The target was a DUF3757 domain-containing protein from Gammaproteobacteria.

Target sequence: MNSLHTTSLLAAVLTVSPCIVAANAHAMSCPVPQSVKYVNGVYIAPETFAGWEGNWVSQPHKKHSIKEFSTALYLSVEKSQQGGTLTNCSYSLGGDNGIIDLEYRKAGDENRLKTLIVSIEGQHNWSKEHGAVGIQGYECTKSASECQFIPLRLNKD

The starting design, a 92-residue minibinder: MKTVKIELLTSSPDESAISSVTATQLSDNVFEVPRGDIIIPDEEDFKRKNRAIALARIIDGDEVREAPVVLRLNGDVVTVRVVPGLPVPPIN

Computed backbone of the complex, before any changes:
């Protein structure tokens, strides 16, 4: 029982920023709203999940305060939780200023035409949502950190 | 400023469009339409969620592209964003 690695427990007991959290550390999630910043006309949040480092980036938008995380959206042509597009992580801007969508961009591969393919199978908190003809949607409306998914690959459009 | 025609489609790409509008192209996959110019299939649900998902035909002169889109209300415009890498479902 060496408490040297538990010094992070001593210093981080209430910060809830553990480097390693049990067997569930392999799921990715939407960025917490506090990590979203407005830079050069877009909202951007860092992604630090190992092997998937990069950013979540919005389209150009007027600056407003981020109020809270809204939803994550998953769309699947196969109508399956085993593989689909993590379309966006979305945040409300407060008042009647609407919602901003952030899209994932992998570091070193910032081509906006590539999409993040994920699995939500076995991830609770996702509910079926009407998509479009031939496309099943799922939506997660919990907190950003509770909207979890397993990254699989980037698709070129 | 470039414009294209966007047709929102019903349950099948071979049916008549339920909305046909002129859109301003912001980028390869993102367009804007005045809110008053576009009819969205489920208006009540769109207002409640500020989101609609549709199949769209995007017409740029002789070039036609069919793609799933996500619609979002931003003030007095609707943003139409193509979901890249998500193929158009096969017809029957």
């Amino acid at each position: 029982m060496n408490s040297l690695h538990t010094t992070s427990l001593l210093a981080a007991v209430l910060t809830v920023s553990p480097c390693i959290v049990a067997a569930n550390a392999h799921a990715m999630s939407c960025p917490v709203p506090q990590s979203v910043k407005y830079v050069n006309g877009v909202y951007i949040a860092p992604e630090t999940f190992a092997g998937w480092e990069g950013n979540w980036v919005s389209q150009p938008h007027k600056k407003h305060s981020i109020k809270e995380f809204s939803t994550a959206l998953y769309l699947s042509v196969e109508k399956s939780q085993q593989g689909g597009t993590l379309t966006n992580c979305s945040y409300s801007l407060g008042g009647d200023n609407g919602i901003i969508d952030l899209e994932y961009r992998k570091a070193g591969d910032e081509n906006r035409l590539k999409t993040l393919i994920v699995s939500i199978e076995g991830q609770h908190n996702w509910s079926k949502e009407h998509g479009a003809v031939g496309i099943q949607g799922y939506e997660c409306t919990k907190s950003a950190s509770e909207c979890q998914f397993i990254p699989l690959r980037l698709n070129k459009d | 400023m470039k414009t294209v025609k966007i047709e929102l489609l019903t349950s099948s790409p071979d049916e008549s469009a339920i909305s046909s509008v002129t859109a301003t192209q912001l980028s390869d996959n993102v367009f804007e339409v005045p809110r008053g110019d576009i009819i969205i299939p489920d208006e009540e649900d769109f207002k409640r969620k500020n989101r609609a998902i549709a199949l769209a035909r995007i017409i740029d002169g002789d070039e036609v592209r069919e793609a799933p889109v996500v619609l979002r209300l931003n003030g007095d415009v609707v943003t139409v964003r193509v979901v890249p890498g998500l193929p158009v479902p096969p017809i029957n």

The site spanned several target strands and their neighbouring loops. On the target, Leu73, Leu75, Val77 and Ile135 formed a hydrophobic patch, while Glu129 and Glu139, and separately Asp101 and Glu103, supplied negative charge. All structures and binding effects described here were computed, and none was measured at the bench.

Round 1 put alanine in place of Leu86, in a binder loop, and predicted binding was stronger. Leucine had rested against the target's Leu75, Val77 and Ile135, whereas alanine touched Thr85. The binder's Gly85 gained a backbone hydrogen bond to target Asn155, and its Arg65 a salt bridge to target Asp157, so the smaller side chain may have let the loop settle differently. This became the running best.

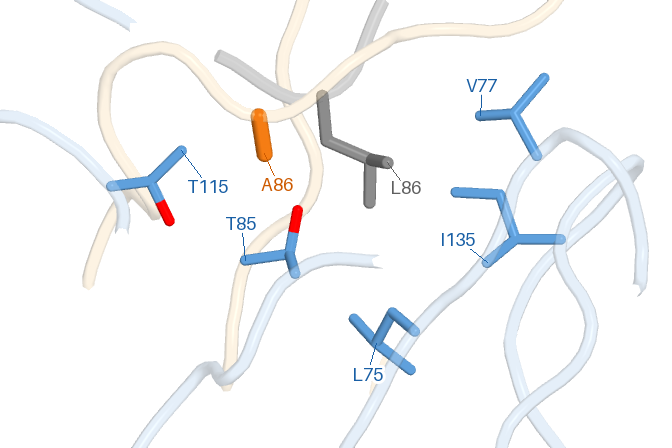
Alanine (orange) in place of Leu86 (gray), with target Leu75, Val77, Thr85 and Ile135 in blue. Dashes in these pictures mark polar contacts in a single prediction; the text follows the consensus of the predictions, so the two can differ.

In round 2, glutamate in place of Pro89 was predicted to impair binding. This loop proline had lain against the target's Val77, Gly134 and Ile135, but glutamate found no lasting partner. A charged side chain probably suited that nonpolar surface poorly, and proline stayed.

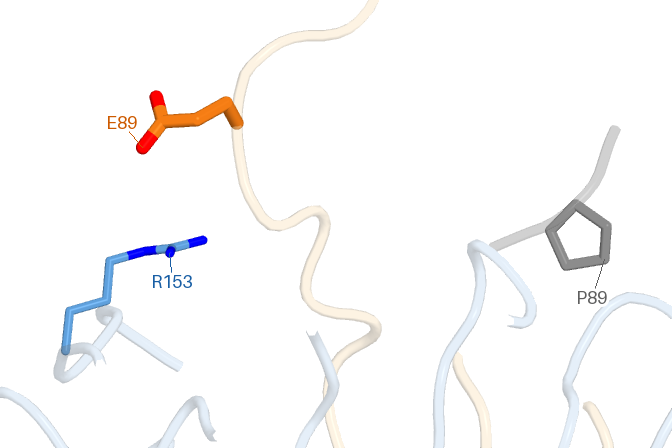
Glutamate in place of Pro89, with target Arg153 and the old binder overlaid on the new pose.

With methionine in place of Ile53 in round 3, the modelled interaction got much weaker. On binder strand 4, methionine still reached the target's Leu73 and Leu75 but lost Gly131, and binder Pro89 came off target Gly134 and Ile135. Both side chains are hydrophobic, which suggested that isoleucine's compact, branched shape mattered.

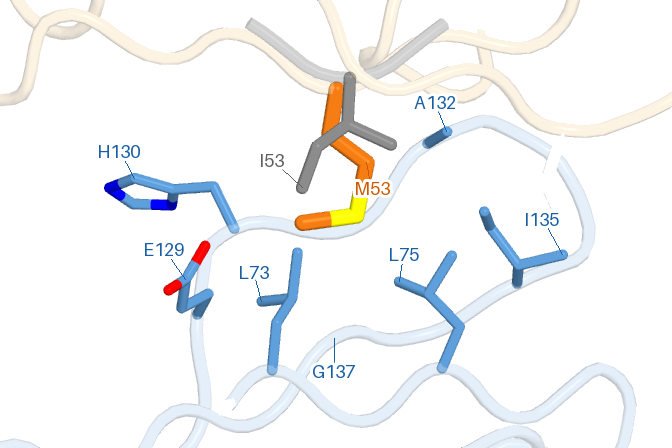
Methionine in place of Ile53, with target Leu73, Leu75 and Ile135.

Round 4 tried aspartate in place of Pro84, and the design ranked lower. The loop proline had touched the target's Leu113 and Asp157 and shared a backbone hydrogen bond with its Thr115. Aspartate kept only Leu113, and the links to target Asn155 and Asp157 from round 1 disappeared. Lost rigidity or repulsion from Asp157 could have been responsible.

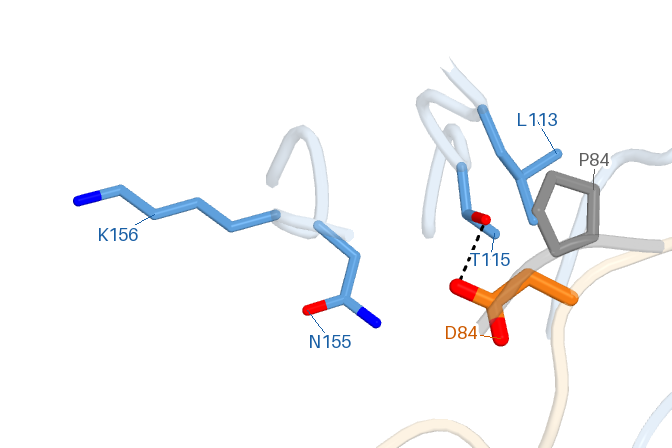
Aspartate in place of Pro84, with target Leu113, Thr115 and Asn155 and the old binder overlaid on the new pose.

Methionine in place of Leu55, in round 5, gave weaker predicted binding. This strand 4 position exchanged the target's Val133 for Ile135, while contacts elsewhere with target Leu113, Asn155 and Asp157 were lost. The longer side chain may have disturbed the fit beyond its own neighbourhood.

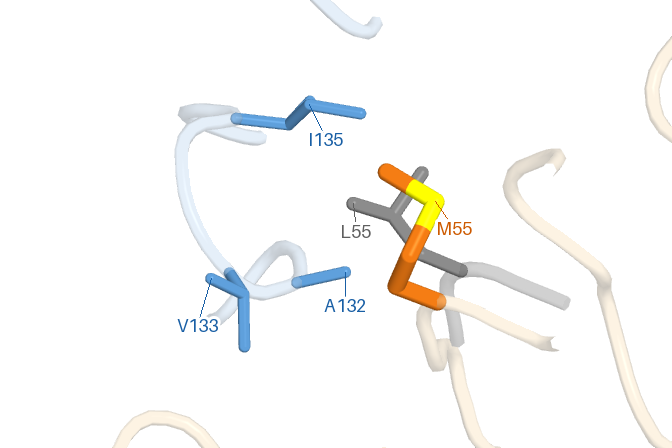
Methionine in place of Leu55, with target Ala132, Val133 and Ile135.

Round 6 put glutamate in place of Ser11, on binder strand 1, and predicted binding was essentially unchanged. Both residues leaned on the target's Val133, and the added charge formed no salt bridge. The substitution was not kept.

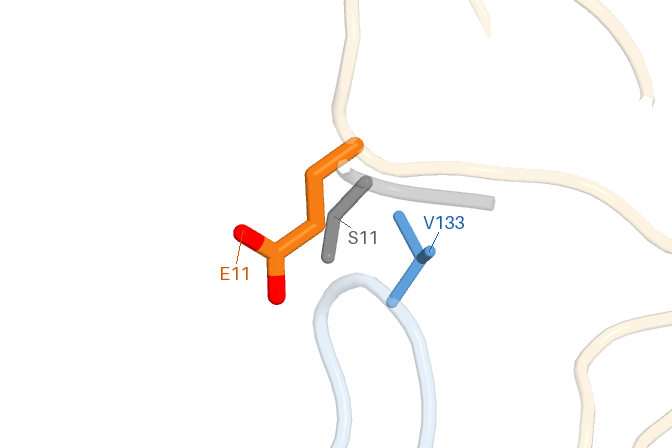
Glutamate in place of Ser11, with target Val133.

In round 7, lysine in place of Pro87 weakened the modelled interaction. The loop proline had sat against the target's Val77, whereas lysine only grazed Asn155. The binder shifted, losing its Arg65 salt bridge and Gly85 hydrogen bond. The proline ring had probably helped hold the loop in shape.

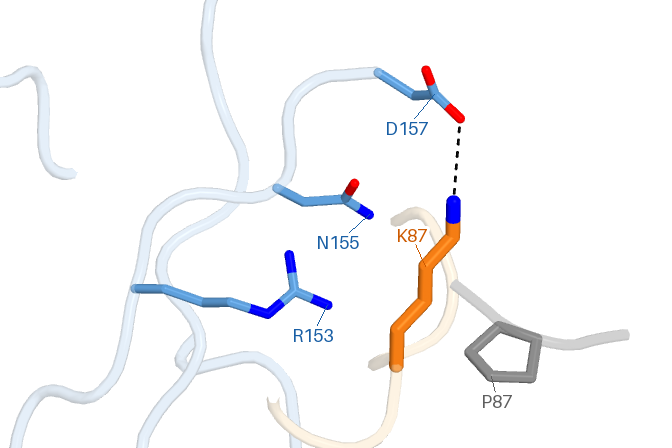
Lysine in place of Pro87, with target Arg153, Asn155 and Asp157 and the old binder overlaid on the new pose.

Round 8 introduced lysine in place of Asn50, which was predicted to improve binding. This loop asparagine had only brushed the target's Gly98 and Ile99; lysine settled against Ile99, plausibly through its hydrocarbon stem. The binder's Ser11 and Pro13 also engaged target His130, and its Asp45 no longer sat near the like-charged target Glu129. These gains apparently outweighed a lost salt bridge from binder Arg81 to target Asp101, and the design became the running best.

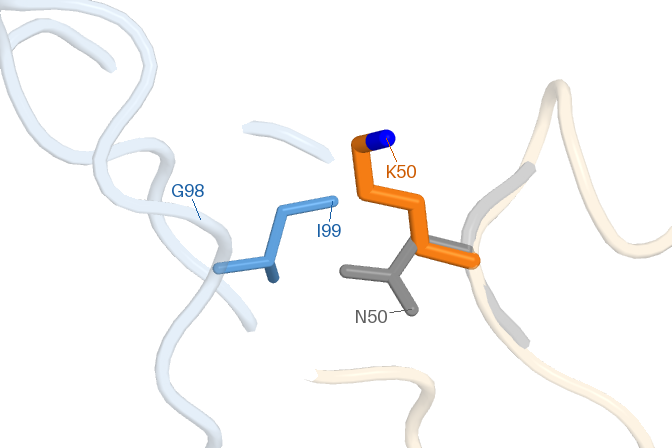
Lysine in place of Asn50, with target Gly98 and Ile99.

With lysine in place of Arg72 in round 9, predicted binding was much weaker. On binder strand 5, lysine retained the salt bridge to target Asp101 and the contact with Ile99, even adding a hydrogen bond to the latter's backbone. The binder's Lys50 lost its hold on target Ile99, and its Ser11 a hydrogen bond to target His130, but the contacts did not readily explain so large a drop.

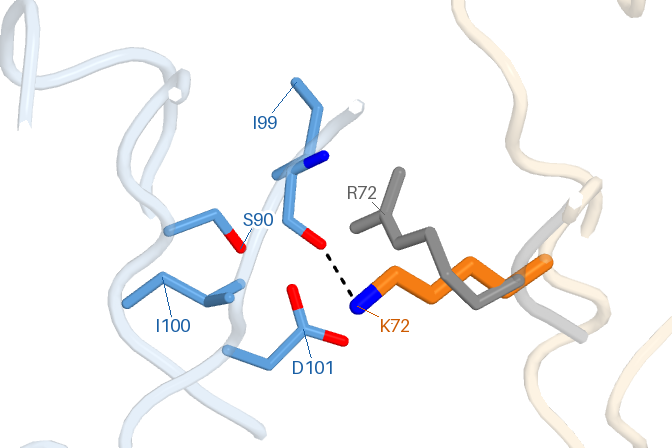
Lysine in place of Arg72, with target Ser90, Ile99 and Asp101.

Round 10 combined glutamate in place of Asp28, glutamate in place of Asn74 and leucine in place of Ala86, and the design ranked about level with the running best. The binder's Glu28, in a loop, had no stable partner, its Glu74 on strand 5 hydrogen-bonded to target His61, and its Leu86 met target Leu75 and Thr85. Binder Leu55 lost target Ile135. The individual effects could not be separated, and the set was not kept.

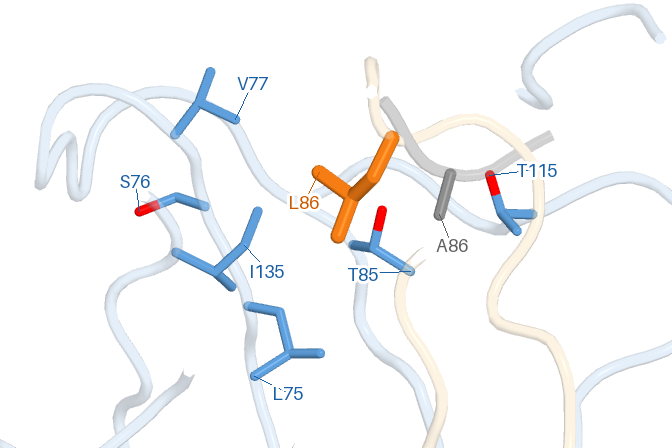
Leucine in place of Ala86, with target Leu75, Val77 and Thr85.

Leucine in place of Arg81, in round 11, was predicted to impair binding. From binder strand 6, arginine had made a hydrogen bond to the target's Asn88 and a salt bridge to its Glu103. Leucine still touched Glu103 but could form neither bond, which likely explained the loss.

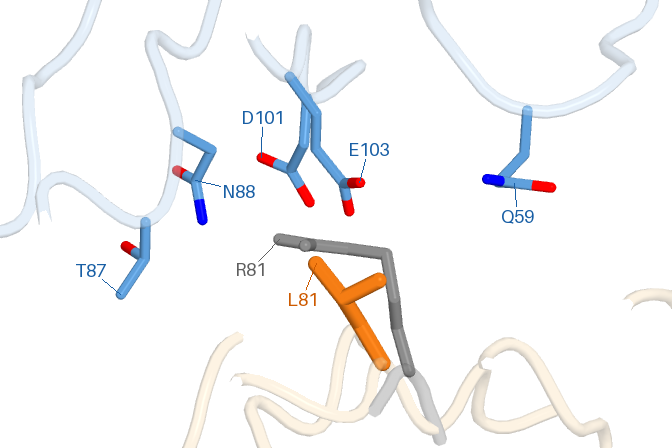
Leucine in place of Arg81, with target Asn88, Asp101 and Glu103.

Round 12 put tryptophan in place of Pro89, and the modelled interaction got weaker. Proline's fit against the target's Gly134 and Ile135 gave way to a glancing contact with Val133, and the binder moved. Together with round 2, this suggested that proline's small ring fitted where neither a negative charge nor a bulky aromatic did.

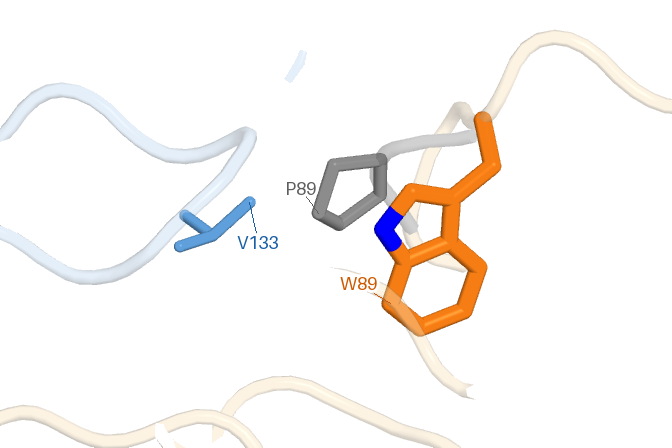
Tryptophan in place of Pro89, with target Val133 and the old binder overlaid on the new pose.

In round 13, aspartate in place of Leu9 left predicted binding about the same. This strand 1 position nearly lost touch with target Val133, and binder Ser11 lost a hydrogen bond to target His130. Those contacts seemed to contribute little, and the running best stood.

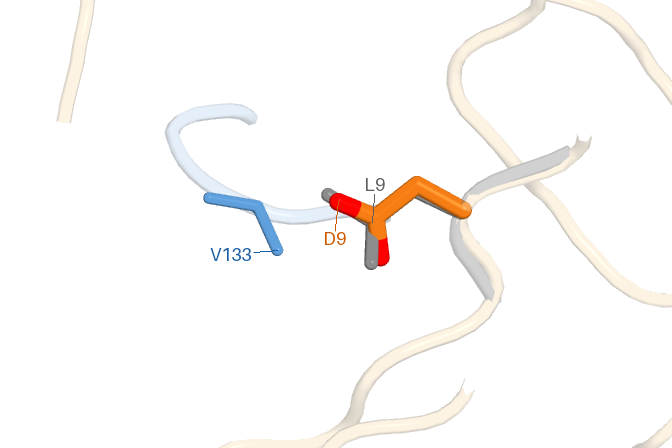
Aspartate in place of Leu9, with target Val133.

Round 14 combined lysine in place of Leu9, isoleucine in place of Pro68 and leucine in place of Ala86, and the modelled interaction got stronger. Lys9 scarcely reached target Val133, while Ile68, on binder strand 5, lay against target Ile135 as proline had. Leu86 covered the target's Leu75, Ser76 and Thr85, where alanine had only skimmed Thr85. The binder's Val83 and Pro84 also gained target Leu75 and Lys114, respectively. Fuller hydrophobic packing may have helped, although no single substitution could be credited. All three entered the running best, reversing round 1.

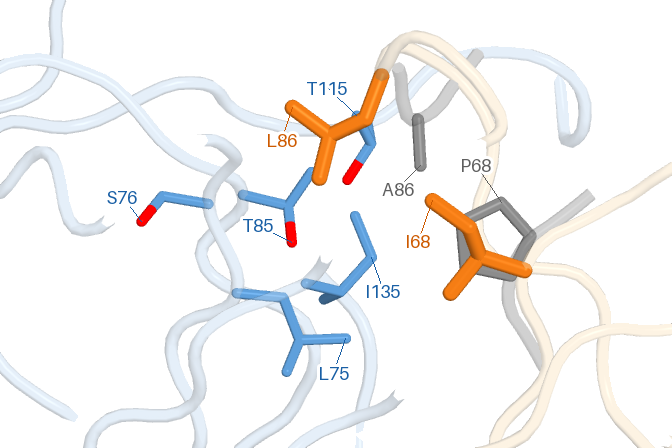
Leucine in place of Ala86 and isoleucine in place of Pro68, with target Leu75, Ser76, Thr85 and Ile135.

With leucine in place of Gly85 in round 15, the design ranked lower. Leucine reached the target's Val77 but gave up glycine's backbone hydrogen bonds to Asn155 and Asp157, and the binder's neighbouring Val83 and Pro84 lost contacts. Glycine probably allowed a loop conformation that leucine could not easily adopt.

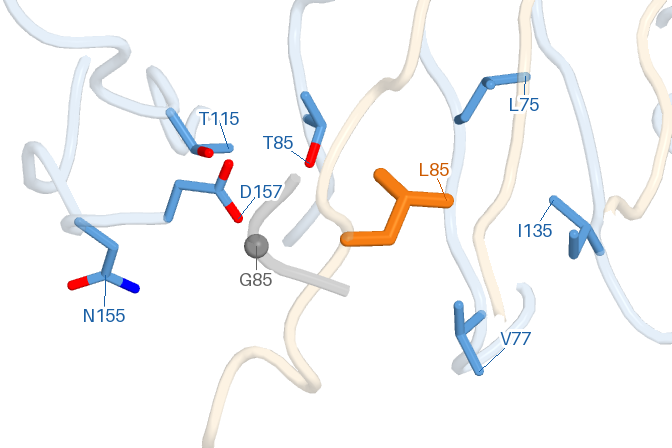
Leucine in place of Gly85, with target Val77, Asn155 and Asp157.

Round 16 tried leucine in place of Ile68, with no appreciable change in predicted binding. Leucine kept target Ile135 and added Leu75, while binder Val83 lost that same Leu75, perhaps an even trade. Isoleucine was retained.

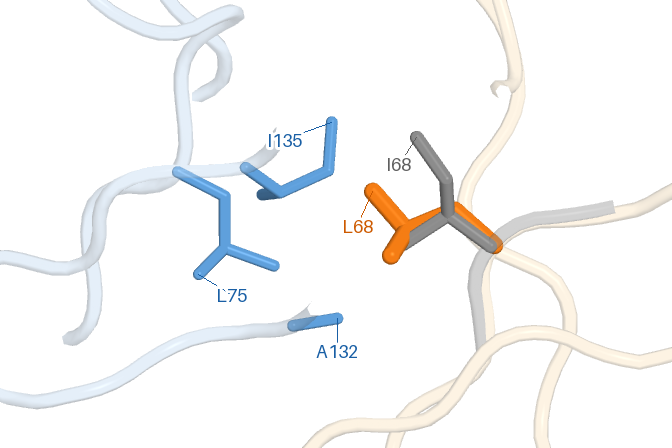
Leucine in place of Ile68, with target Leu75, Ala132 and Ile135.

Round 17 brought together lysine in place of Arg72, lysine in place of Arg81 and leucine in place of Pro89, and predicted binding was far weaker. Both lysines formed salt bridges, but the arginines' hydrogen bonds to target Ser90 and Asn88 vanished, as did packing against target Ile99. Leu89 kept the target's Gly134 and Ile135 and added Val77. The loss could not be apportioned, though lysine at position 72 had been very costly alone in round 9.

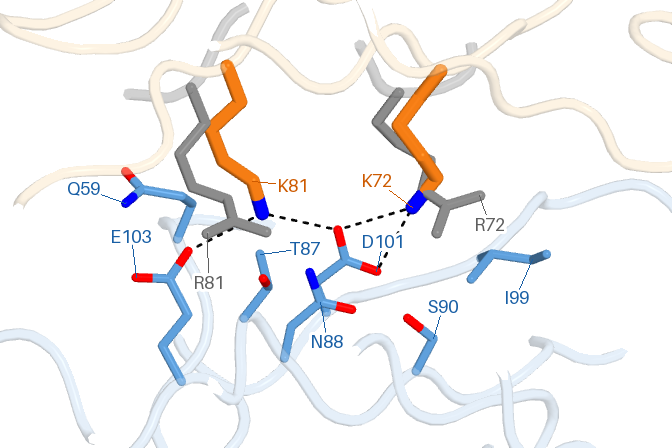
Lysines in place of Arg72 and Arg81, with target Asn88, Ser90, Ile99, Asp101 and Glu103.

The best design overall came from round 14. It differed from the start by Lys9, Lys50 and Ile68, ranked far higher, and had a confidently predicted interface.

Its sequence: MKTVKIELKTSSPDESAISSVTATQLSDNVFEVPRGDIIIPDEEDFKRKKRAIALARIIDGDEVREAIVVLRLNGDVVTVRVVPGLPVPPIN

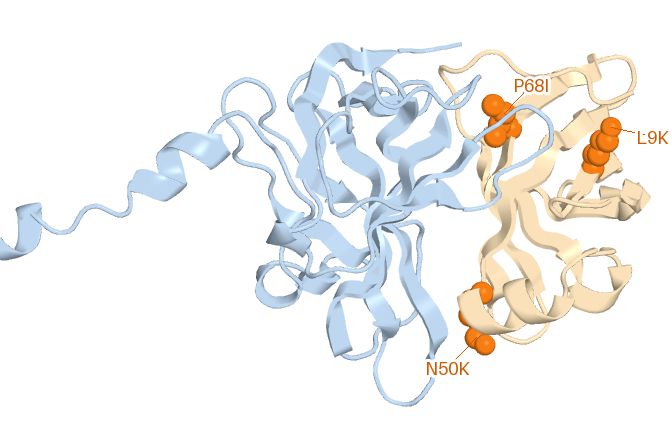
The whole final complex, with the target pale blue, the binder pale orange and side chains that differ from the start as orange spheres.

The predictions favored a binder with closely fitted aliphatic side chains over the target's hydrophobic patch: isoleucine at 53, leucine at 55, and isoleucine or leucine at 68. At binder position 86, alanine and leucine each appeared in an improved design, so context may decide between them. The surrounding loop did best with Pro84, Pro87 and Pro89 against the target and Gly85 supplying backbone hydrogen bonds.

Toward the target's Ile99, Asp101 and Glu103, the predictions favored lysine at binder position 50 and arginines at 72 and 81. The binder's Lys49 and Arg51 paired with the other acidic patch but were never varied, while its positions 9 and 11 tolerated charge. The substitutions predicted to be worth avoiding were methionine at 53 or 55, charged or bulky replacements for those loop prolines and Gly85, leucine at 81, and lysine at 72, where preserving the charge was not enough.